# Antibody mutations at a charged and hydrophobic site on DCG85_01220

The site on DCG85_01220, a putative regulatory protein from Eubacteriales, posed a mixed chemical problem. Basic side chains lay among hydrophobic loop residues and threonine hydroxyls, so an antibody had to cover nonpolar surface while compensating polar groups for the water they lost.

Target sequence: MSFLLHIGFNNFVNKDKIISILTPDSAPVKRMIASARESGKIIDATLGRKTKSVIVCENDSIVLAALTPETIAQRAEEMENG

Starting antibody Fv: VH: QVQLVESGGGVVQPGGSLRLSCAASGFTFSDYSMHWVRQVPGKGLEWVAIILWKENRKYYADSVQGRFTISRDNSKKTLFLRMNSLRAEDTAVYYCAKEAKDGNPFDYWGQGTLVTVSS VL: DIQMTQSPSTLSASVGDRVTITCRASQGVEDDLAWYQQKPGKAPKLLIYKASTLQSGVPSRFSGSGSGTEFTLTITSLQPEDFATYYCQQGLDEYTFGQGTKVEIK

Predicted complex (target, then binder):
């Protein structure tokens, strides 16, 4: 079974290592992004587009994506259903 | 006022190489991501490559990955496409296209330059 | 790759007609959908972006709607200069164009 989830422009995350998929709008999430950027834990997969999802991974890496959490969830469901 | 002018097209044999140029004016070139888009005769449009305005990151369509290189010279306001290992299916009109400030869509296009790959 | 399918491929219409072109995506593209007009021998011209936002300088007879996987371009009163080929394009994940819809004079 594939566990690589496509998040745009041939960027992938390990579906099994995702803790949460968040919108970037709240103050706590914005502080988390700022902290992760300071410590070099940001992986920017937006291609310069507006960040729509903040993907929190098991290793404390933060992946920024230009897809909504709903789109990422739909893609994850497609992997399960074939 | 925004103007994009492509050049460098021509006839080339399979396996050959070409370098396309796109001269830009009427906007702050370094602030915008730039693209190449092609149109195969008798077919529709196909995106080829992007070079981002920040960090100069580059992405390619699968059909050209490993053979084409996009680049830019911000001081000369010029976009380039180096095409190596050309194939018959690369025959197309190649357009230079400007991305809008907040990404996609292609708000300005050049007139195009024809590349013909034939033996 | 996200495939974009337009319908119809060709459409015959008269000046003054209401014209509707549809575009379907193989996967959801949110609102990241643009429409272009192309006349023979010319580059494409942007009409609509973000599914429904009219590009500056484009006449108000053009409108776009839809989200996710189904999108529509409408011309409410076709004019002589509107006979052209129209393309949809998604930009959420790489960039993919529909195959085009040619609007011809009846």
């Amino acid at each position: 079974m594939s566990f690589l989830l496509h998040i745009g422009f041939n960027n992938f995350v390990n579906k099994d290592k995702i803790i949460s998929i968040l919108t970037p709008d709240s103050a706590p999430v914005k502080r988390m992004i700022a902290s992760a950027r300071e410590s070099g834990k940001i992986i920017d997969a937006t291609l310069g587009r507006k960040t729509k999802s903040v993907i929190v991974c098991e290793n404390d890496s933060i992946v920024l994506a230009a897809l909504t959490p709903e789109t990422i969830a739909q893609r994850a469901e497609e992997m399960e259903n074939g | 006022q925004v103007q994009l002018v492509e050049s460098g097209g021509g006839v080339v044999q399979p396996g050959g190489s070409l370098r396309l140029s796109c001269a830009a004016s009427g906007f702050t070139f370094s602030d915008y991501s730039m693209h190449w888009v092609r149109q195969v005769p008798g077919k529709g449009l196909e995106w080829v490559a992007i070079i981002l305005w920040k960090e100069n990151r580059k992405y390619y369509a699968d059909s050209v990955q490993g053979r084409f290189t996009i680049s830019r010279d911000n001081s000369k306001k010029t976009l380039f496409l180096r095409m190596n290992s050309l194939r018959a299916e690369d025959t197309a009109v190649y357009y230079c296209a400007k991305e809008a400030k907040d990404g996609n869509p292609f708000d300005y296009w050049g007139q195009g330059t024809l590349v013909t790959v034939s033996s | 790759d996200i495939q974009m399918t337009q319908s119809p491929s060709t459409l015959s219409a008269s000046v003054g007609d209401r014209v509707t072109i549809t575009c379907r995506a193989s996967q959801g593209v949110e609102d990241d959908l643009a429409w272009y007009q192309q006349k023979p021998g010319k580059a494409p011209k942007l009409l609509i972006y973000k599914a429904s936002t009219l590009q500056s300088g484009v006449p108000s007879r053009f409108s776009g709607s839809g989200s996710g996987t189904e999108f529509t371009l409408t011309i409410t009163s076709l004019q002589p200069e509107d006979f052209a080929t129209y393309y949809c394009q998604q930009g959420l994940d790489e960039y993919t164009f529909g195959q085009g819809t040619k609007v011809e004079i009846k």

Residues were numbered sequentially along each chain. All structures and binding changes described here were computational predictions, not experimental observations. Each round mutated the parent sequence, meaning the best design up to that point.

## Heavy-chain CDR-H2 and the light-chain loops

Round 1 put lysine in place of heavy-chain Trp53, and predicted binding was essentially unchanged. Neither side chain at this CDR-H2 position made a lasting contact with the target, and the mutation was not kept.

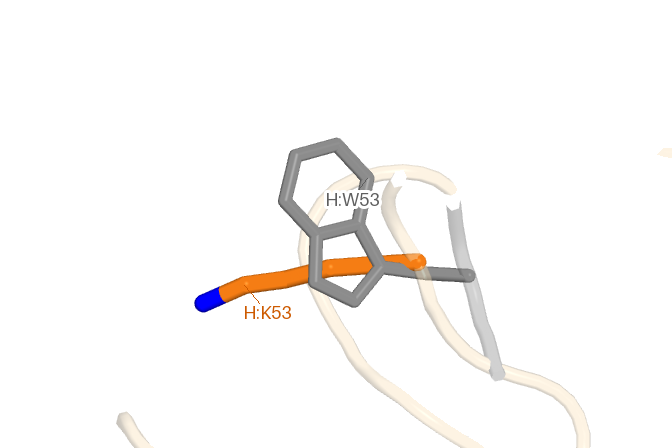
Lysine (orange) in place of heavy-chain Trp53 (gray), with no target residue (blue in other close-ups) near enough to draw. These views use one predicted model apiece and draw its polar contacts as dashes; the text follows the consensus of the predictions, so the two can differ.

Round 2 combined glutamate in place of light-chain Asp32 with phenylalanine in place of light-chain Glu94. Predicted binding was stronger, and both mutations entered the parent sequence. In CDR-L1, the salt bridge from position 32 moved from target Arg49 to target Lys52. In CDR-L3, Glu94 had rested against target Phe9, whereas phenylalanine also reached target Asn10 and Leu47. Meanwhile, light-chain Tyr95 lost its packing against target Phe9, and light-chain Lys50 came near the like charge of target Lys52. An aromatic ring plausibly suited the largely nonpolar patch better than a carboxylate, but neither mutation was tested alone.

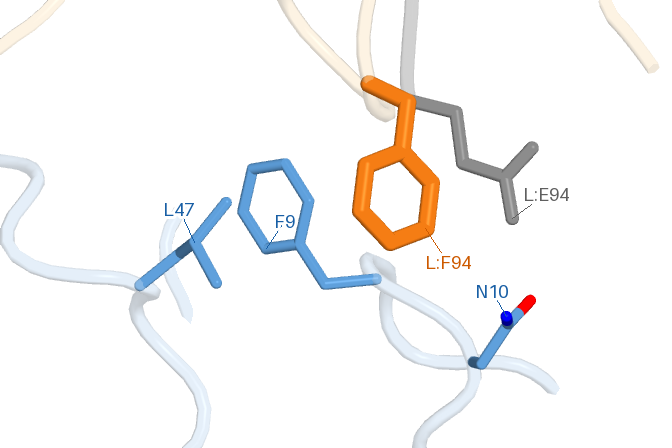
Phenylalanine in place of light-chain Glu94, with target Phe9, Asn10 and Leu47.

In round 3, glycine in place of light-chain Leu92 was expected to reduce affinity greatly and was discarded. The CDR-L3 leucine had packed against target Leu67, while glycine only grazed that residue and target Phe9. Light-chain Glu30 gained contact with target Leu67 and light-chain Glu32 paired with target Arg49, but these did not compensate. Lost hydrophobic packing, perhaps with a looser loop, was the likely cause.

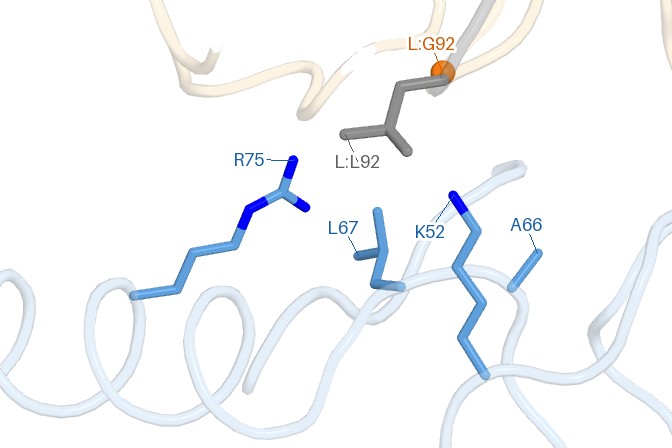
Glycine in place of light-chain Leu92, with target Lys52, Ala66, Leu67 and Arg75.

## Heavy-chain CDR-H1

Round 4 introduced aspartate in place of heavy-chain Ser33, which was expected to enhance affinity. Serine had made no persistent contact, whereas aspartate formed a salt bridge with target Arg49. This lone mutation probably helped by supplying a countercharge to the arginine that light-chain position 32 had left. It was carried forward.

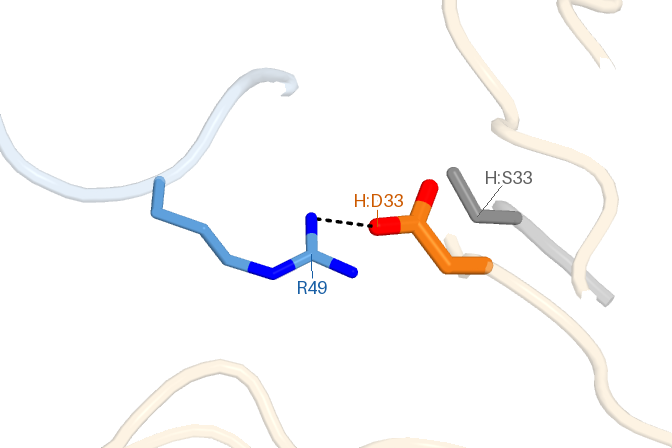
Aspartate in place of heavy-chain Ser33, with target Arg49.

## Light-chain CDR-L1 and CDR-L3

Round 5 put methionine in place of light-chain Glu30 and leucine in place of light-chain Phe94. Predicted binding was much weaker. In the parent sequence, Glu30 formed a salt bridge with target Lys52, packed against target Thr68, and hydrogen-bonded to target Thr71 and to the backbone and side chain of Thr68. Phe94 lay against target Phe9 and Leu47. The variant could not be placed reliably on the target, so its contacts were unknown. Methionine was unlikely to sustain the polar network, although losing the ring may also have mattered.

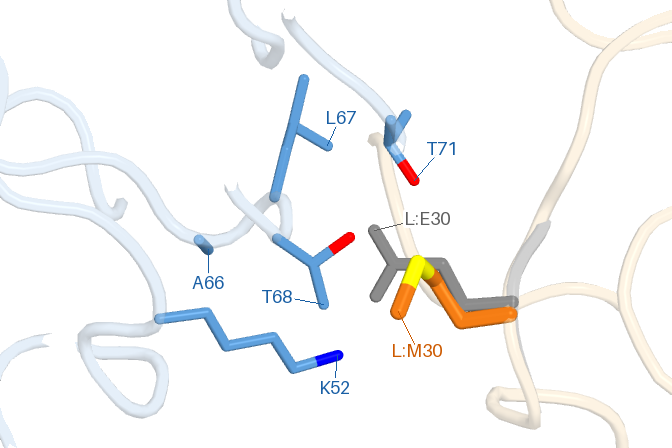
Methionine in place of light-chain Glu30, overlaid on the earlier design's pose near target Lys52, Thr68 and Thr71.

With lysine in place of light-chain Glu30 and leucine in place of light-chain Asp93, the round 6 variant was expected to be a much weaker binder. Its position on the target was uncertain. Lysine would have brought a positive charge toward target Lys52. Asp93 had nestled against target Gly8 and hydrogen-bonded to the backbone of target Phe9, a bond that a leucine side chain could not supply. Either mutation could have contributed.

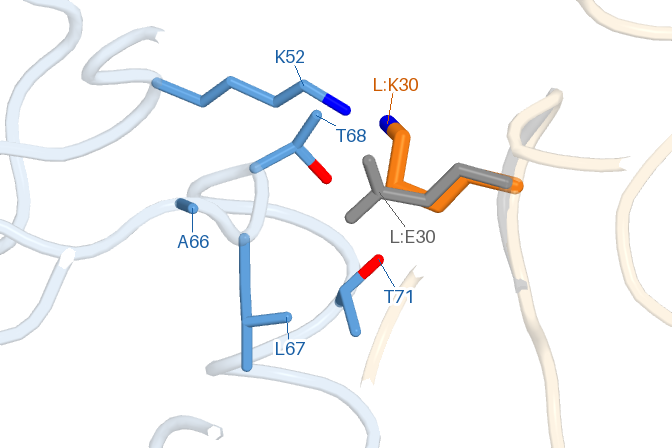
Lysine in place of light-chain Glu30, overlaid on the earlier design's pose near target Lys52, Thr68 and Thr71.

Round 7 altered the light chain with leucine in place of Glu32, asparagine in place of Asp93, isoleucine in place of Phe94 and glutamine in place of Tyr95. The set was expected to reduce affinity sharply. No dependable bound arrangement emerged. The mutations removed an acid paired with target Lys52 and a tyrosine hydrogen-bonded to target Arg49, and changed the side chains facing target Gly8, Phe9 and Leu47. Their individual costs could not be separated, and the round 4 design remained the parent sequence.

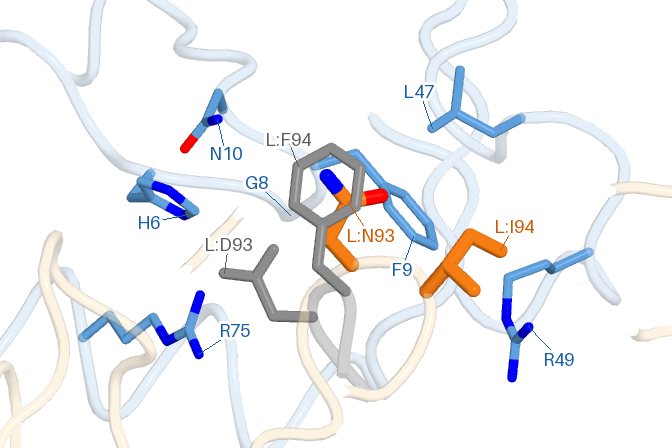
Asparagine in place of light-chain Asp93 and isoleucine in place of light-chain Phe94, with target residues including Gly8, Phe9, Leu47 and Arg75.

## Heavy-chain loops and their light-chain neighbours

Round 8 put glycine in place of Asn56, lysine in place of Arg57 and serine in place of Gly103 in the heavy chain, with tyrosine in place of light-chain Gly91. Predicted binding was stronger, and all four were retained. None of these positions engaged the target steadily just before or after the change. Elsewhere, light-chain Asp93 regained a salt bridge with target Arg75 seen in the starting design, and light-chain Lys50 no longer sat close to target Lys52. The benefit may therefore have been indirect, and it could not be assigned to any one mutation.

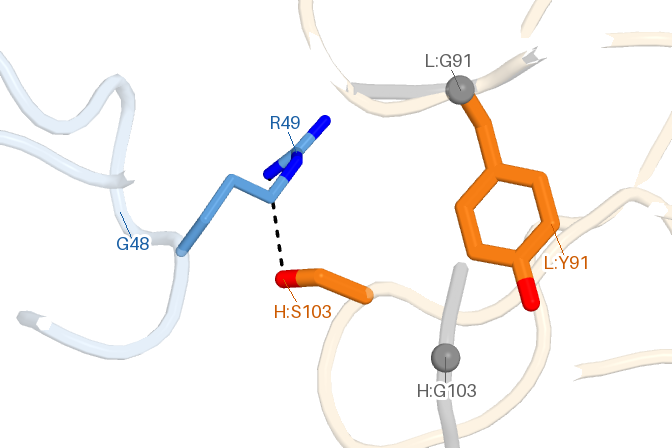
Serine in place of heavy-chain Gly103 and tyrosine in place of light-chain Gly91, with the old binder overlaid on the new pose near target Gly48 and Arg49.

In round 9, phenylalanine in place of heavy-chain Tyr32 left predicted binding about the same. Neither ring held a contact with the target, suggesting that this CDR-H1 hydroxyl contributed little. Tyrosine stayed.

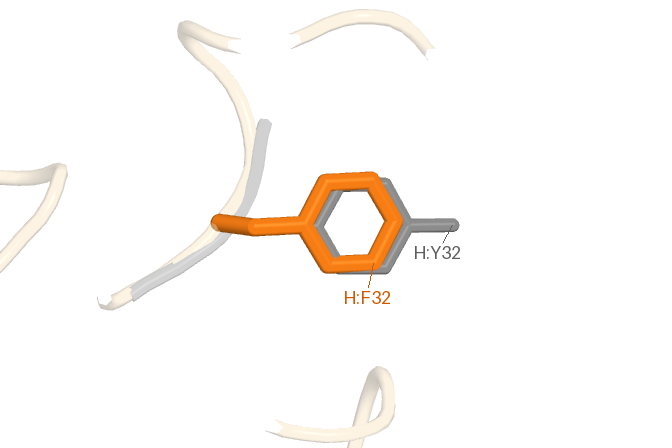
Phenylalanine in place of heavy-chain Tyr32, with no target residue near enough to draw.

Round 10 repeated phenylalanine in place of heavy-chain Tyr32 and added glutamine in place of heavy-chain Lys58. Expected affinity was again similar. Both positions lacked stable target contacts in either form, and neither mutation was adopted.

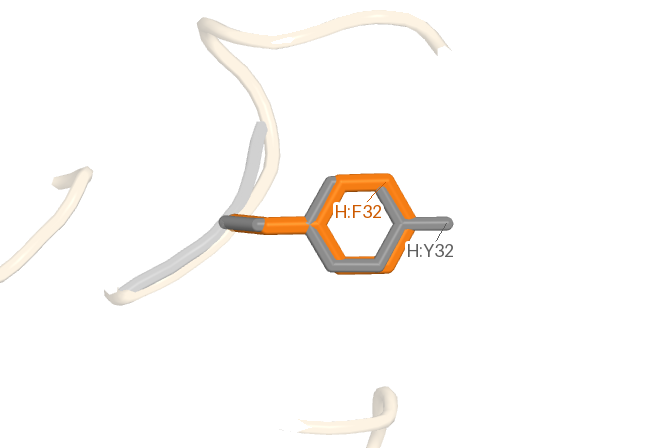
Phenylalanine in place of heavy-chain Tyr32 in round 10, with no target residue in drawing range.

Round 11 combined valine in place of heavy-chain Leu52, glutamine in place of heavy-chain Tyr59, aspartate in place of light-chain Gln27 and lysine in place of light-chain Glu30. The variant was expected to be a far weaker binder and was dropped. Previously, Leu52 had brushed target Leu47 and Arg49, Tyr59 had packed against target Leu47, and Gln27 had just reached target Arg75. The new complex was too uncertain to assign contacts. Charge reversal beside target Lys52 was a plausible cause, though not an isolated one.

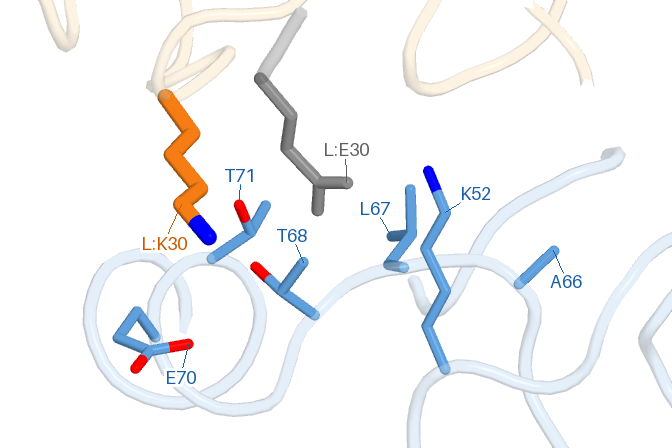
Lysine in place of light-chain Glu30, with target residues including Lys52, Thr68, Glu70 and Thr71.

Round 12 paired lysine in place of heavy-chain Trp53 with glycine in place of heavy-chain Ala100, and predicted binding hardly moved. Neither position held on to the target before or after, although light-chain Lys50 again approached target Lys52. The parent sequence stood.

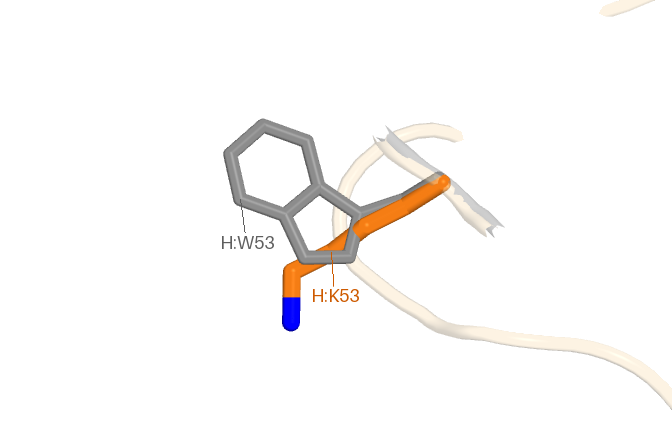
Lysine in place of heavy-chain Trp53 in round 12, with no target residue close enough to show.

In round 13, proline in place of light-chain Tyr95 was expected to leave affinity about unchanged and was not kept. The tyrosine's hydrogen bond to target Arg49 disappeared, as did the salt bridge between light-chain Asp93 and target Arg75. Proline made no lasting contact, but heavy-chain Asn104 now packed against target Arg49 and light-chain Asp93 against target Phe9, possibly offsetting the losses.

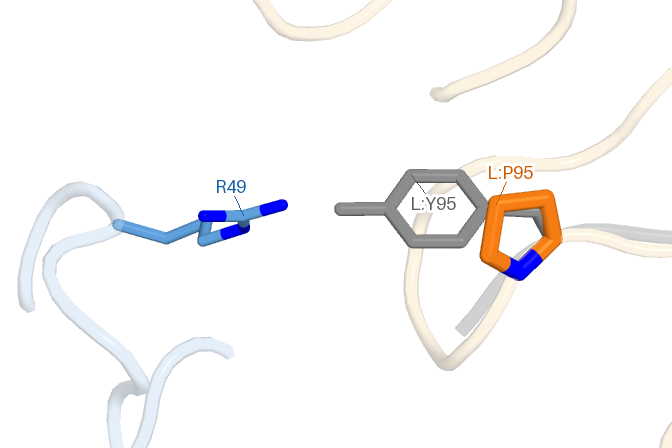
Proline in place of light-chain Tyr95, with target Arg49.

Round 14 put phenylalanine in place of heavy-chain Ile50 and, in the light chain, lysine in place of Glu30, tyrosine in place of Leu92 and leucine in place of Phe94. Predicted binding was far weaker, and the set was rejected. Ile50 had only skimmed target Arg49, while Leu92 had covered target Leu67 and Phe94 had met target Phe9 and Asn10. The variant had no trustworthy placement. Loss of the Glu30 network was again a candidate explanation, alongside the reshaped hydrophobic side chains.

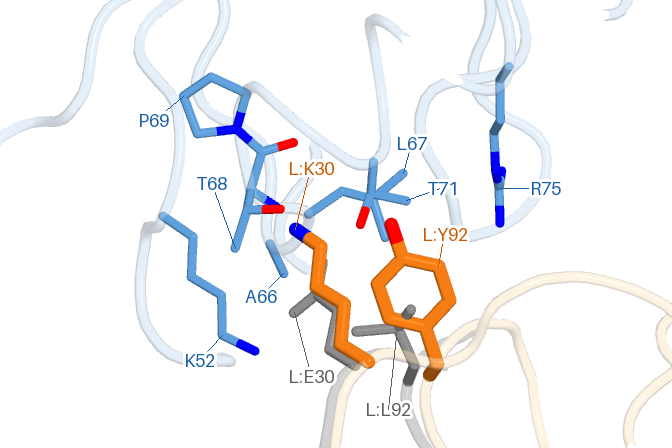
Lysine in place of light-chain Glu30 and tyrosine in place of light-chain Leu92, overlaid on the earlier design's pose near target Lys52, Leu67, Thr68 and Thr71.

## Heavy-chain CDR-H2 and CDR-H3

With aspartate in place of both heavy-chain Glu55 and heavy-chain Lys101, round 15 gave comparable predicted binding. Heavy-chain Asn104 gained packing against target Arg49, but neither mutated position had a steady target partner in either form, which may explain why even a charge reversal was tolerated. Neither mutation was carried forward.

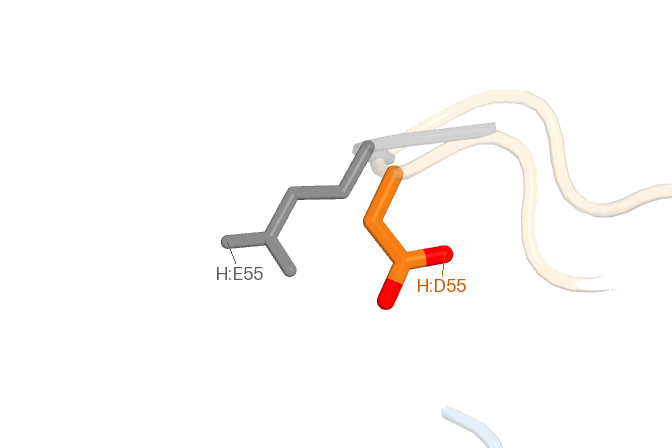
Aspartate in place of heavy-chain Glu55, with no target residue near enough to draw.

Round 16 tested valine in place of heavy-chain Leu52 alone, which was expected to reduce affinity. Leucine had made only glancing contact with target Leu47 and Arg49, whereas valine packed against Leu47. The contacts did not explain the decline, and leucine was retained.

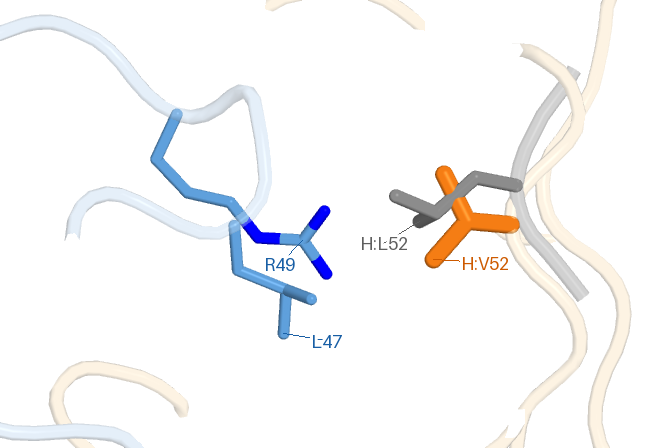
Valine in place of heavy-chain Leu52, with target Leu47 and Arg49.

Round 17 put phenylalanine in place of Leu52, threonine in place of Tyr59 and aspartate in place of Ser103 in the heavy chain, with isoleucine in place of light-chain Phe94. The result was expected to be a weaker binder and was not adopted. Phe52 lay against target Phe9, Leu47 and Arg49, and heavy-chain Asn104 and light-chain Tyr95 gained packing against target Arg49 and Phe9, respectively. However, Thr59 lost the tyrosine's contact with target Leu47, and Ile94 kept target Phe9 but lost Asn10. Position 103 remained unengaged. Removing the aromatic rings at 59 and 94 may have outweighed the added packing, but these effects were not separated.

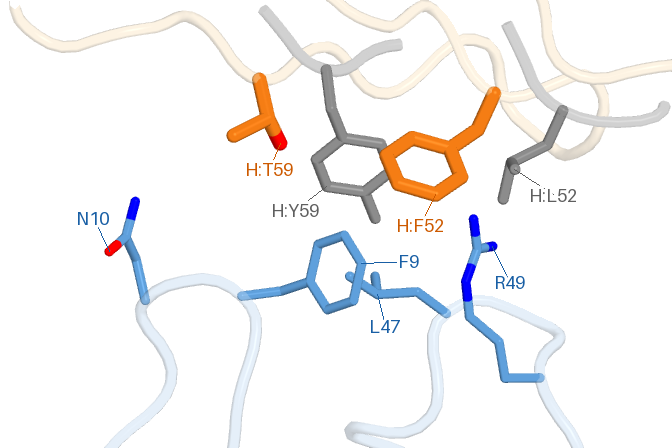
Phenylalanine in place of heavy-chain Leu52 and threonine in place of heavy-chain Tyr59, with target Phe9, Asn10, Leu47 and Arg49.

## The whole interface

The best design came from round 8, and its predicted binding was much stronger than that of the starting antibody, with a confidently modelled interface. It carried heavy-chain Asp33, Gly56, Lys57 and Ser103, and light-chain Glu32, Tyr91 and Phe94.

Final sequence: VH: QVQLVESGGGVVQPGGSLRLSCAASGFTFSDYDMHWVRQVPGKGLEWVAIILWKEGKKYYADSVQGRFTISRDNSKKTLFLRMNSLRAEDTAVYYCAKEAKDSNPFDYWGQGTLVTVSS VL: DIQMTQSPSTLSASVGDRVTITCRASQGVEDELAWYQQKPGKAPKLLIYKASTLQSGVPSRFSGSGSGTEFTLTITSLQPEDFATYYCQQYLDFYTFGQGTKVEIK

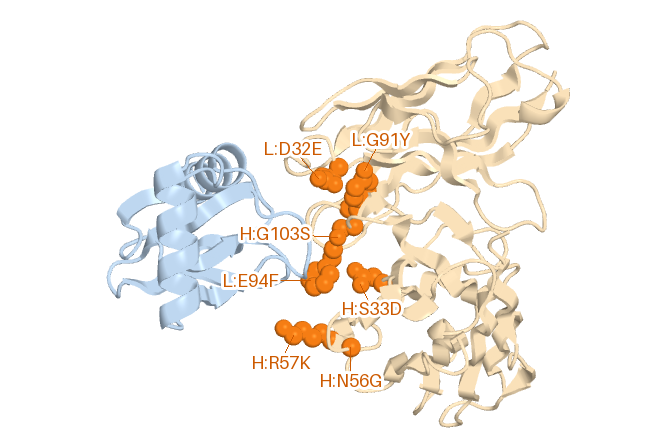
The final complex, with the target pale blue, the binder pale orange and side chains that differ from the start as orange spheres.

The predictions favored acids facing the target's basic residues: heavy-chain Asp33 and Glu99 at target Arg49, light-chain Glu30 and Glu32 at target Lys52, and light-chain Asp93 at target Arg75. Glu30 also hydrogen-bonded to target Thr68 and Thr71, and Asp93 to the backbone of target Phe9. For nonpolar surface, they favored light-chain Leu92 against target Leu67, light-chain Phe94 against target Phe9 and heavy-chain Tyr59 against target Leu47, although the two aromatic residues were varied only alongside other mutations.

The predictions disfavored shrinking light-chain Leu92 to glycine or heavy-chain Leu52 to valine. Every combination that replaced light-chain Glu30, Asp93 or Phe94 also had weaker predicted binding, whereas light-chain Tyr95 and several heavy-chain positions without target contacts tolerated change. Overall, the model preferred a binder that kept its carboxylates paired and its hydrophobic side chains fitted to the target's loops.